Mutating a helical minibinder against a bacterial glutathione peroxidase

The surface covered by the binder on this target, a glutathione peroxidase from Pseudomonadota, consisted of several strands and their adjoining loops, with hydrophobic side chains lying among charged ones. The binder, a minibinder of 79 residues, laid two helices across it. All structures were computed, and every statement about binding reflects a predicted interface rather than a measurement.

Target sequence: MNDTATLPPLPDRLSIDPSSPFHNRDVFQREIGIRFNDKDRYDVEEYCLSEGWIKVAAGKTLDRRGKPMLIKLKGKVEAFYK

Starting binder sequence: SPSLEEIRRELRFLRDLIAELEQQKADYVAEAARNPGDPGKIARDLAEYRRYLAALEYLFAQYERAEREEIERRRRNGQ

The two are predicted to dock like this:
């Protein structure tokens, strides 16, 4: 029996924010890792592979809606299942 | 309350993010100089970079103050 698991492809664009049109509950049944410019990131709120960017929170400070200010960073993006 | 280690981790994160964003802004300015587009869009994009940097610099200063206060608290408590 082959032990290699087949996982569904991660979407091109994905947000952790449930109110985002780019949120996809199916992929969040699995832990997802992000690498940006060849460095692991643990602060990514949204990514887009084809456009080559991530959005990260500006630290731990939250606005009055409980959401962080997001900063877009352009570069090489890789997403993978952990 | 956050530990001194946690505060210092946030300071490093913010320092690196500021440097990253400053580089992104510099690259944007260089590209706009080579291939000018709509001046209004360029002005809005630069204003967005400046707003992000100002917010990050403010947060960094808040964490620097938190570090100083935590160091002083530990000295008073013999830690």

Each mutant was made from, and compared with, the best design so far, called the template. The starting binder was the first template.

The mutation L17→S, in the first helix, was predicted to diminish binding. Leucine had rested against V56 and L73 on the target's strands, and with serine the binder could not be placed reliably. A small hydroxyl group was probably a poor substitute for a side chain that covered hydrophobic surface.

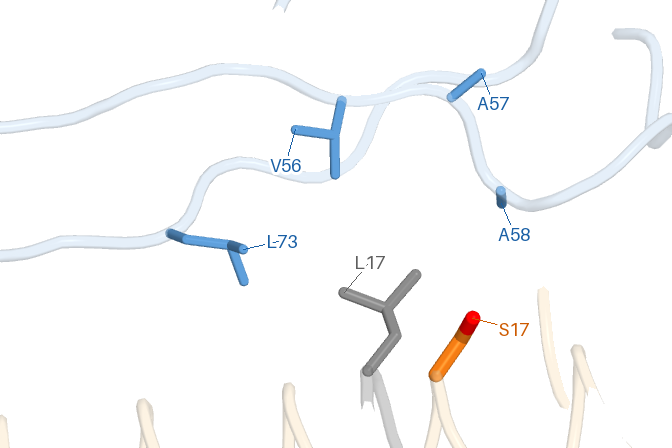
Binder mutation L17→S, with the old side chain in gray, the new one in orange, and target residues V56, A57, A58 and L73 in blue. These views use one predicted model apiece and draw its polar contacts as dashes; the description keeps to bonds found in a majority of the models.

In the second helix, Y52→L had a predicted effect that was probably negative. Tyrosine had lain against target I71, whereas the mutant had no well-defined position on the target. Leucine is normally a reasonable partner for isoleucine, so its branched shape may have fitted poorly here.

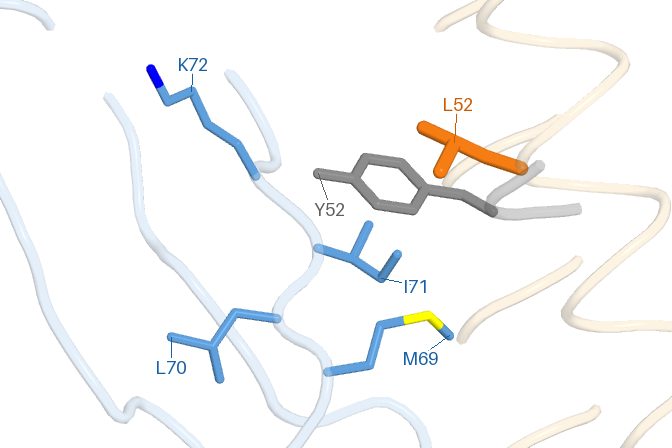
Y52→L beside target M69, L70, I71 and K72.

E20→M left predicted binding about the same, and the template was retained. Glutamate had formed a salt bridge with target R41 and touched target L73; methionine kept only the L73 contact. Elsewhere, binder E10 gained a salt bridge to target K60, while binder F13 lost contact with target D43. These gains and losses may have balanced.

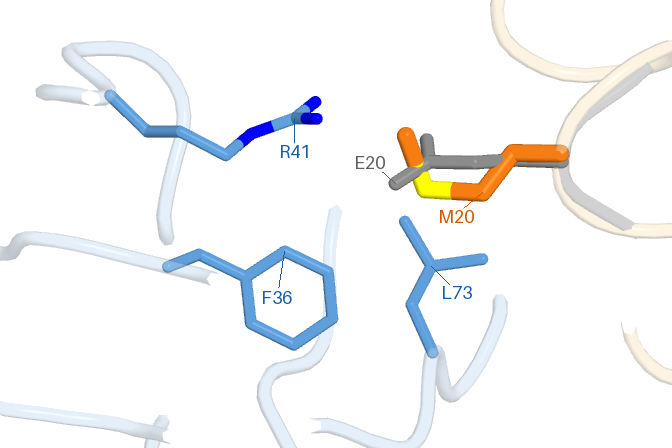
E20→M with target F36, R41 and L73.

At the same position, E20→D was predicted to diminish binding. Aspartate preserves the charge that had paired with target R41 but is one carbon shorter, and this mutant gave no dependable model of the complex. Since uncharged methionine had been tolerated, reach seemed to matter more than charge alone.

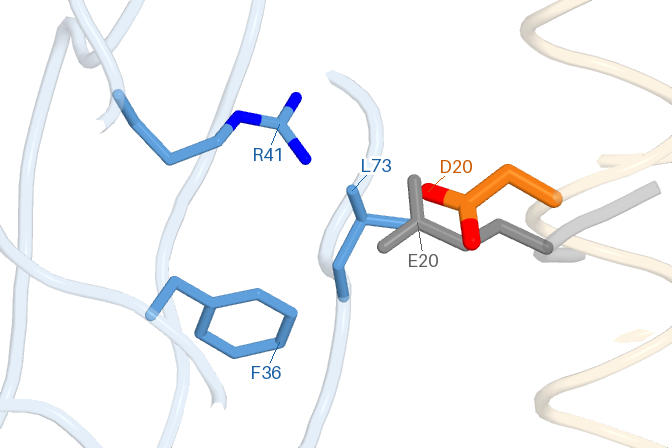
E20→D with target F36, R41 and L73.

The predicted effect of L56→N was negative. Leucine in the second helix had met A58 in a target loop, and with asparagine the binder's placement became uncertain. The two residues are similar in size, suggesting that a polar amide was ill suited to this nonpolar contact.

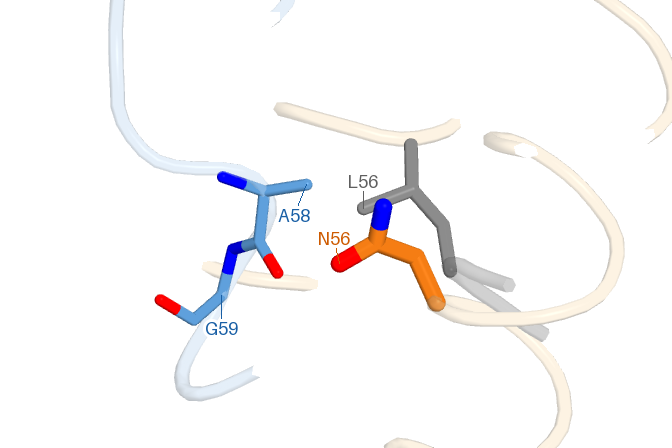
L56→N near target A58 and G59.

Y52→S was predicted to boost binding, and this mutant became the template. Serine still touched target I71, but the surrounding contacts shifted. Binder E10 gained a hydrogen bond to the backbone of target K60, binder F13 moved from target D43 to A58, and binder D45 formed a salt bridge with target K74. Binder E20 lost its contact with target L73. A small residue may have let the helices settle in a way that neither tyrosine nor leucine allowed.

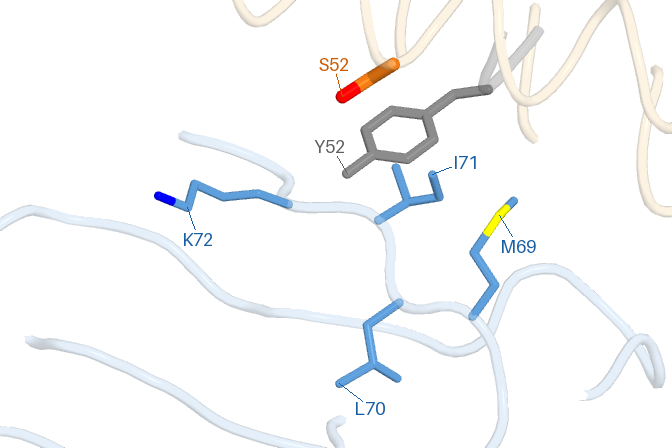
Y52→S beside target M69, L70, I71 and K72.

With A55→K, the predicted effect was neutral, and the mutation was not kept. Both alanine and lysine lay against target M69. The hydrocarbon stem of lysine presumably supplied what the methyl group had, while its charge found no partner.

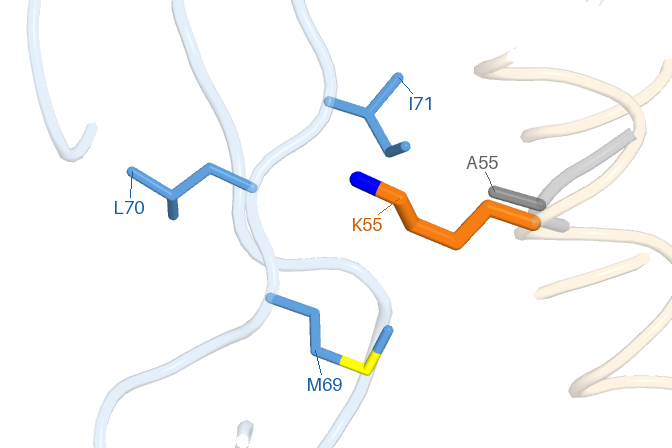
A55→K near target M69, L70 and I71.

E20→Y had a negative predicted effect. The template's glutamate had been paired with target R41, and no trustworthy arrangement emerged for the tyrosine mutant. Loss of charge was unlikely to be the whole reason, given the earlier methionine result; a rigid ring may have fitted less readily than a flexible chain.

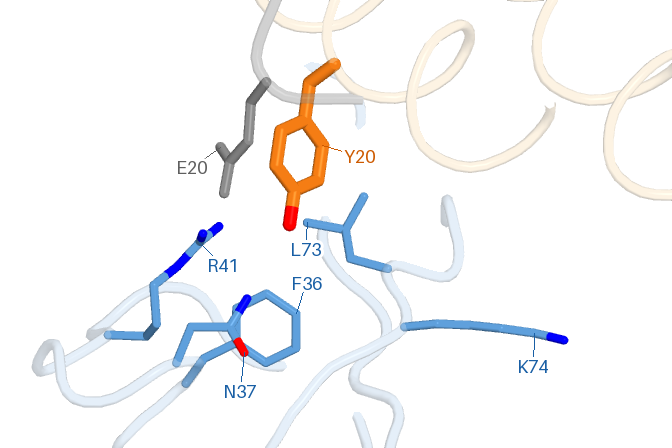
E20→Y among target F36, N37, R41, L73 and K74.

L56→M was predicted to diminish binding. In the current template, leucine lay against target I71, and methionine did likewise, so the contacts did not explain the difference. Taken with the asparagine mutant, the result hinted that both the shape and the hydrophobicity of leucine mattered.

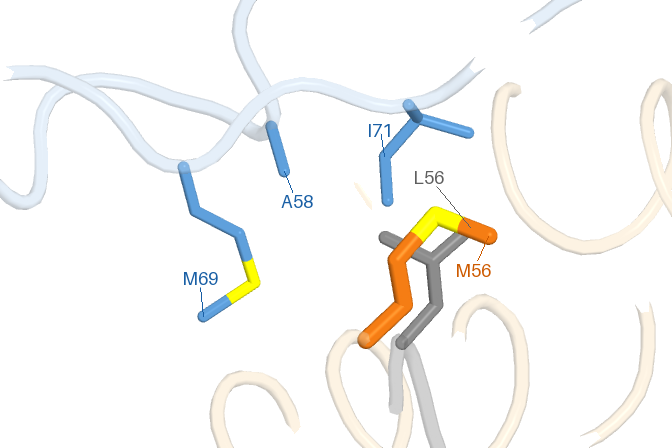
L56→M with target A58, M69 and I71.

For E48→V, in the second helix, the predicted effect was strongly negative. Glutamate had lain along target K72 and formed salt bridges with both K72 and K74. Valine, being short and uncharged, could not pair with these lysines, which probably explained why the mutant found no clear seat on the target.

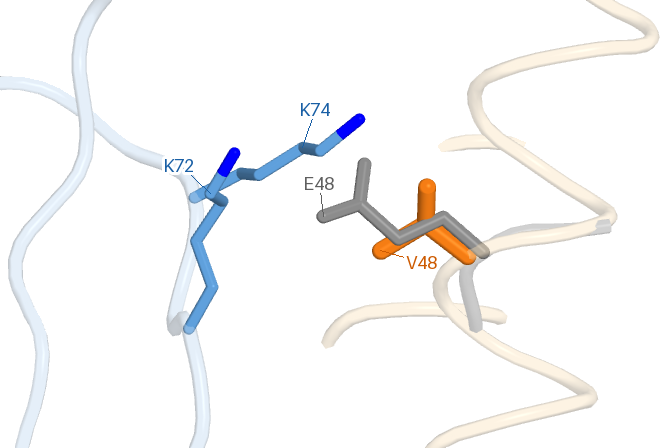
E48→V, overlaid on the template's pose, with target K72 and K74.

A66→L made essentially no difference to predicted binding and was not carried forward. Neither residue, far along the second helix, was in steady contact with the target. The added hydrophobic surface apparently had nothing on the target to cover.

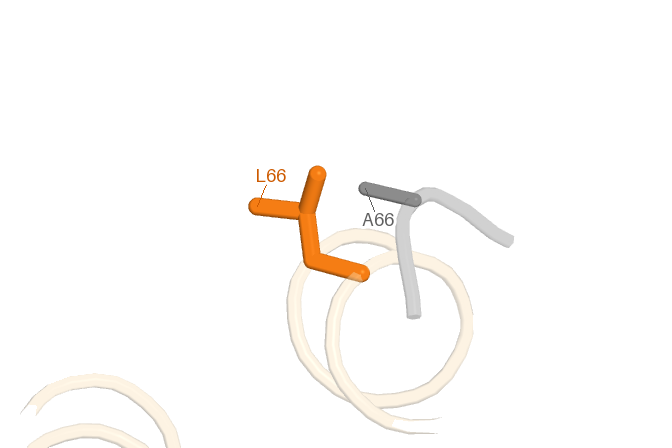
A66→L, with no target residue close enough to be drawn.

E48→W was predicted to diminish binding greatly. The mutation removed the carboxylate that had engaged target K72 and K74, and the complex could no longer be modelled with confidence. Although tryptophan can stack against lysine, both large and small uncharged residues had now fared badly here, pointing to a need for negative charge.

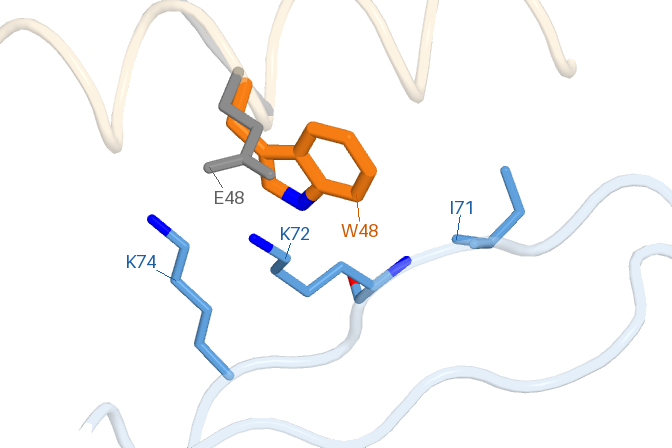
E48→W, overlaid on the template's pose, with target I71, K72 and K74.

L56→G had a large negative predicted effect. Glycine removed the side chain that had met target I71, leaving the binder's position unresolved. It also tends to destabilize helices, so this mutant may have paid twice, in lost packing and in a looser second helix.

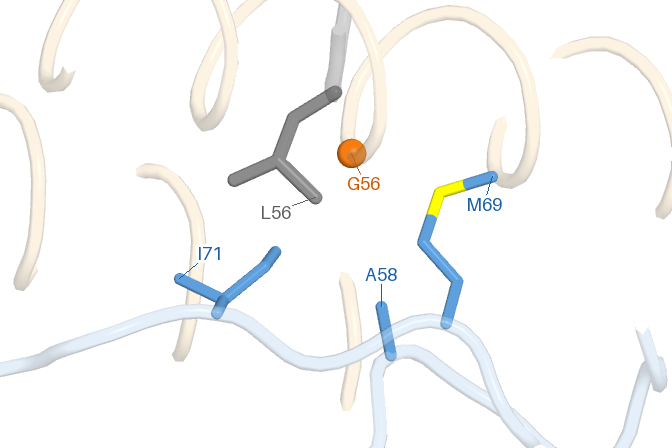
L56→G with target A58, M69 and I71.

The predicted effect of Y49→M was positive, and the mutation joined S52 in the template. Methionine lay against target K74, as tyrosine had, while neighbouring binder E48 lost its salt bridge to that lysine. The contacts offered no clear reason for the gain, although a slimmer, more flexible side chain may have fitted more easily beside the lysine.

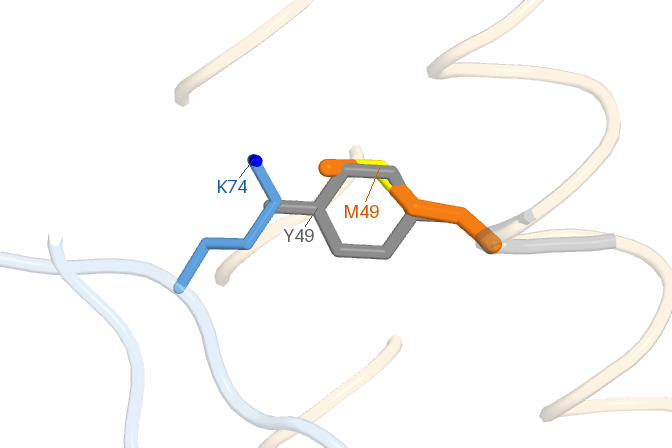
Y49→M next to target K74.

L17→W was predicted to diminish binding sharply. Leucine had been nestled against target A58 and L73 in this template, and tryptophan yielded no convincing docked structure. Its double ring probably crowded the site. With serine also disfavored, the position appeared to call for a hydrophobic residue of moderate size.

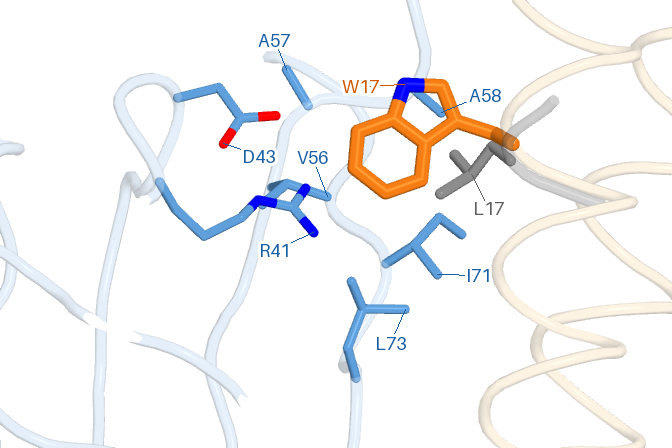
L17→W among target R41, D43, V56, A57, A58, I71 and L73.

For E20→A, the predicted effect was strongly negative. The salt bridge to target R41 disappeared, and alanine made no lasting contact in its place. Methionine, on an earlier template, had also given up the bridge but still reached target L73. The series suggested that a long, flexible side chain was needed to engage this part of the target.

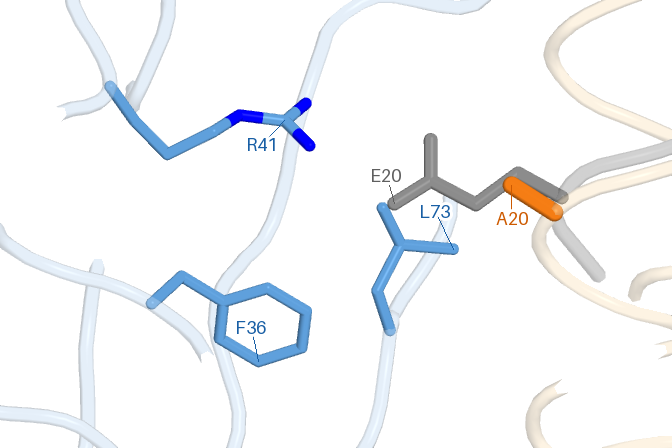
E20→A with target F36, R41 and L73.

Predicted binding was little changed by F13→W, so the template stood. Phenylalanine had covered target A57, A58 and G59. Tryptophan touched target D43 and G59 and hydrogen-bonded to the backbone of A57, while binder L17 gained contact with target V56. The new interactions seemed only to make up for the packing given away.

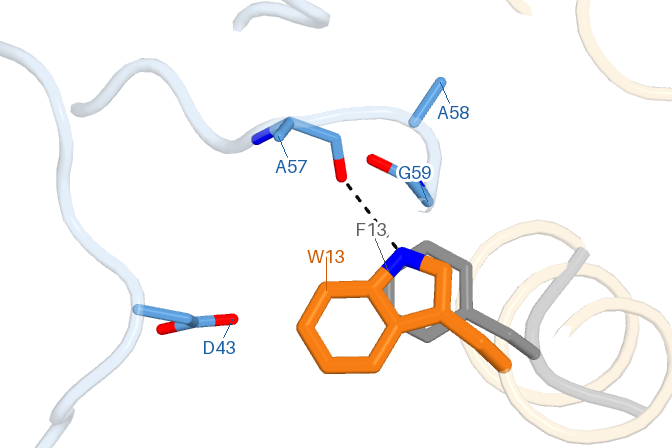
F13→W near target D43, A57, A58 and G59.

Q24→L was predicted to boost binding greatly, and the mutant became the template. Glutamine had touched target L73 and hydrogen-bonded to the backbone of target K74. Leucine gave up that bond, kept the L73 contact and reached target F36, while binder L17 lost contact with target A58. Covering the hydrophobic pair probably outweighed the hydrogen bond, whose net value is often modest because polar groups must first shed water.

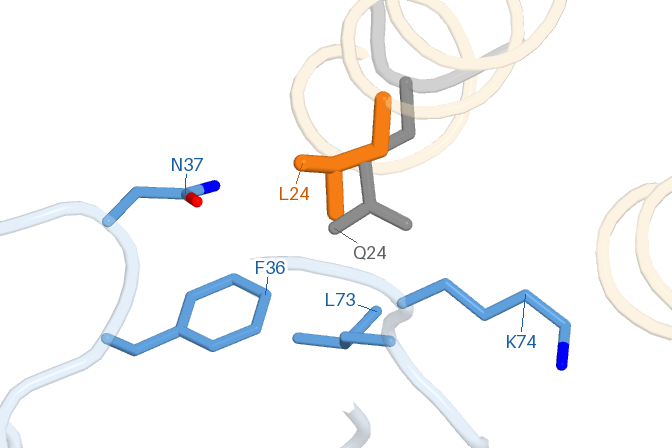
Q24→L with target F36, N37, L73 and K74.

The best design overall thus carried Q24→L, Y49→M and Y52→S, and it was predicted to bind far better than the starting binder.

Final binder sequence: SPSLEEIRRELRFLRDLIAELEQLKADYVAEAARNPGDPGKIARDLAEMRRSLAALEYLFAQYERAEREEIERRRRNGQ

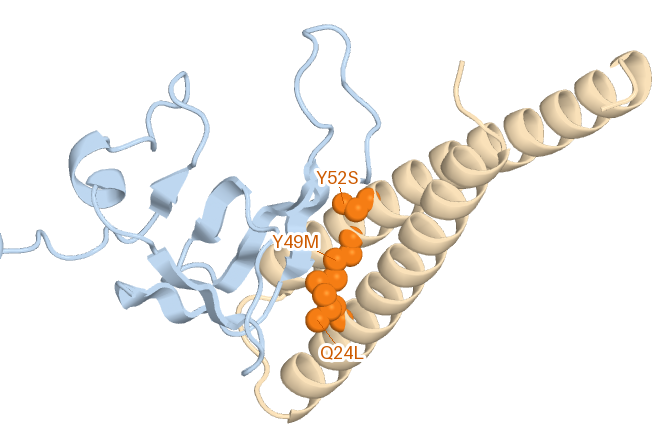
The whole final complex, with the target in pale blue, the binder in pale orange, and the side chains that differ from the start as orange spheres.

Against this target, the predictions favored closely fitted hydrophobic residues together with acidic partners for the basic side chains. Leucine was preferred at binder position 17, against target L73; at 24, against target F36 and L73; and at 56, against target I71. Glutamate was preferred at binder position 48, which in the final model again bridged both target K72 and K74, with binder D45 also pairing with K74. Binder position 20 called for a long, flexible side chain: glutamate reached target R41, and methionine did about as well in the starting binder.

The predictions also favored a small serine at binder position 52, beside target I71, and methionine over tyrosine at 49, along target K74. They tolerated phenylalanine or tryptophan at binder position 13, lysine at 55 and leucine at 66. The binder changes they argued against were a much smaller or larger residue at 17, a short or aromatic one at 20, loss of the negative charge at 48, and a polar residue, glycine or even methionine in place of leucine at 56.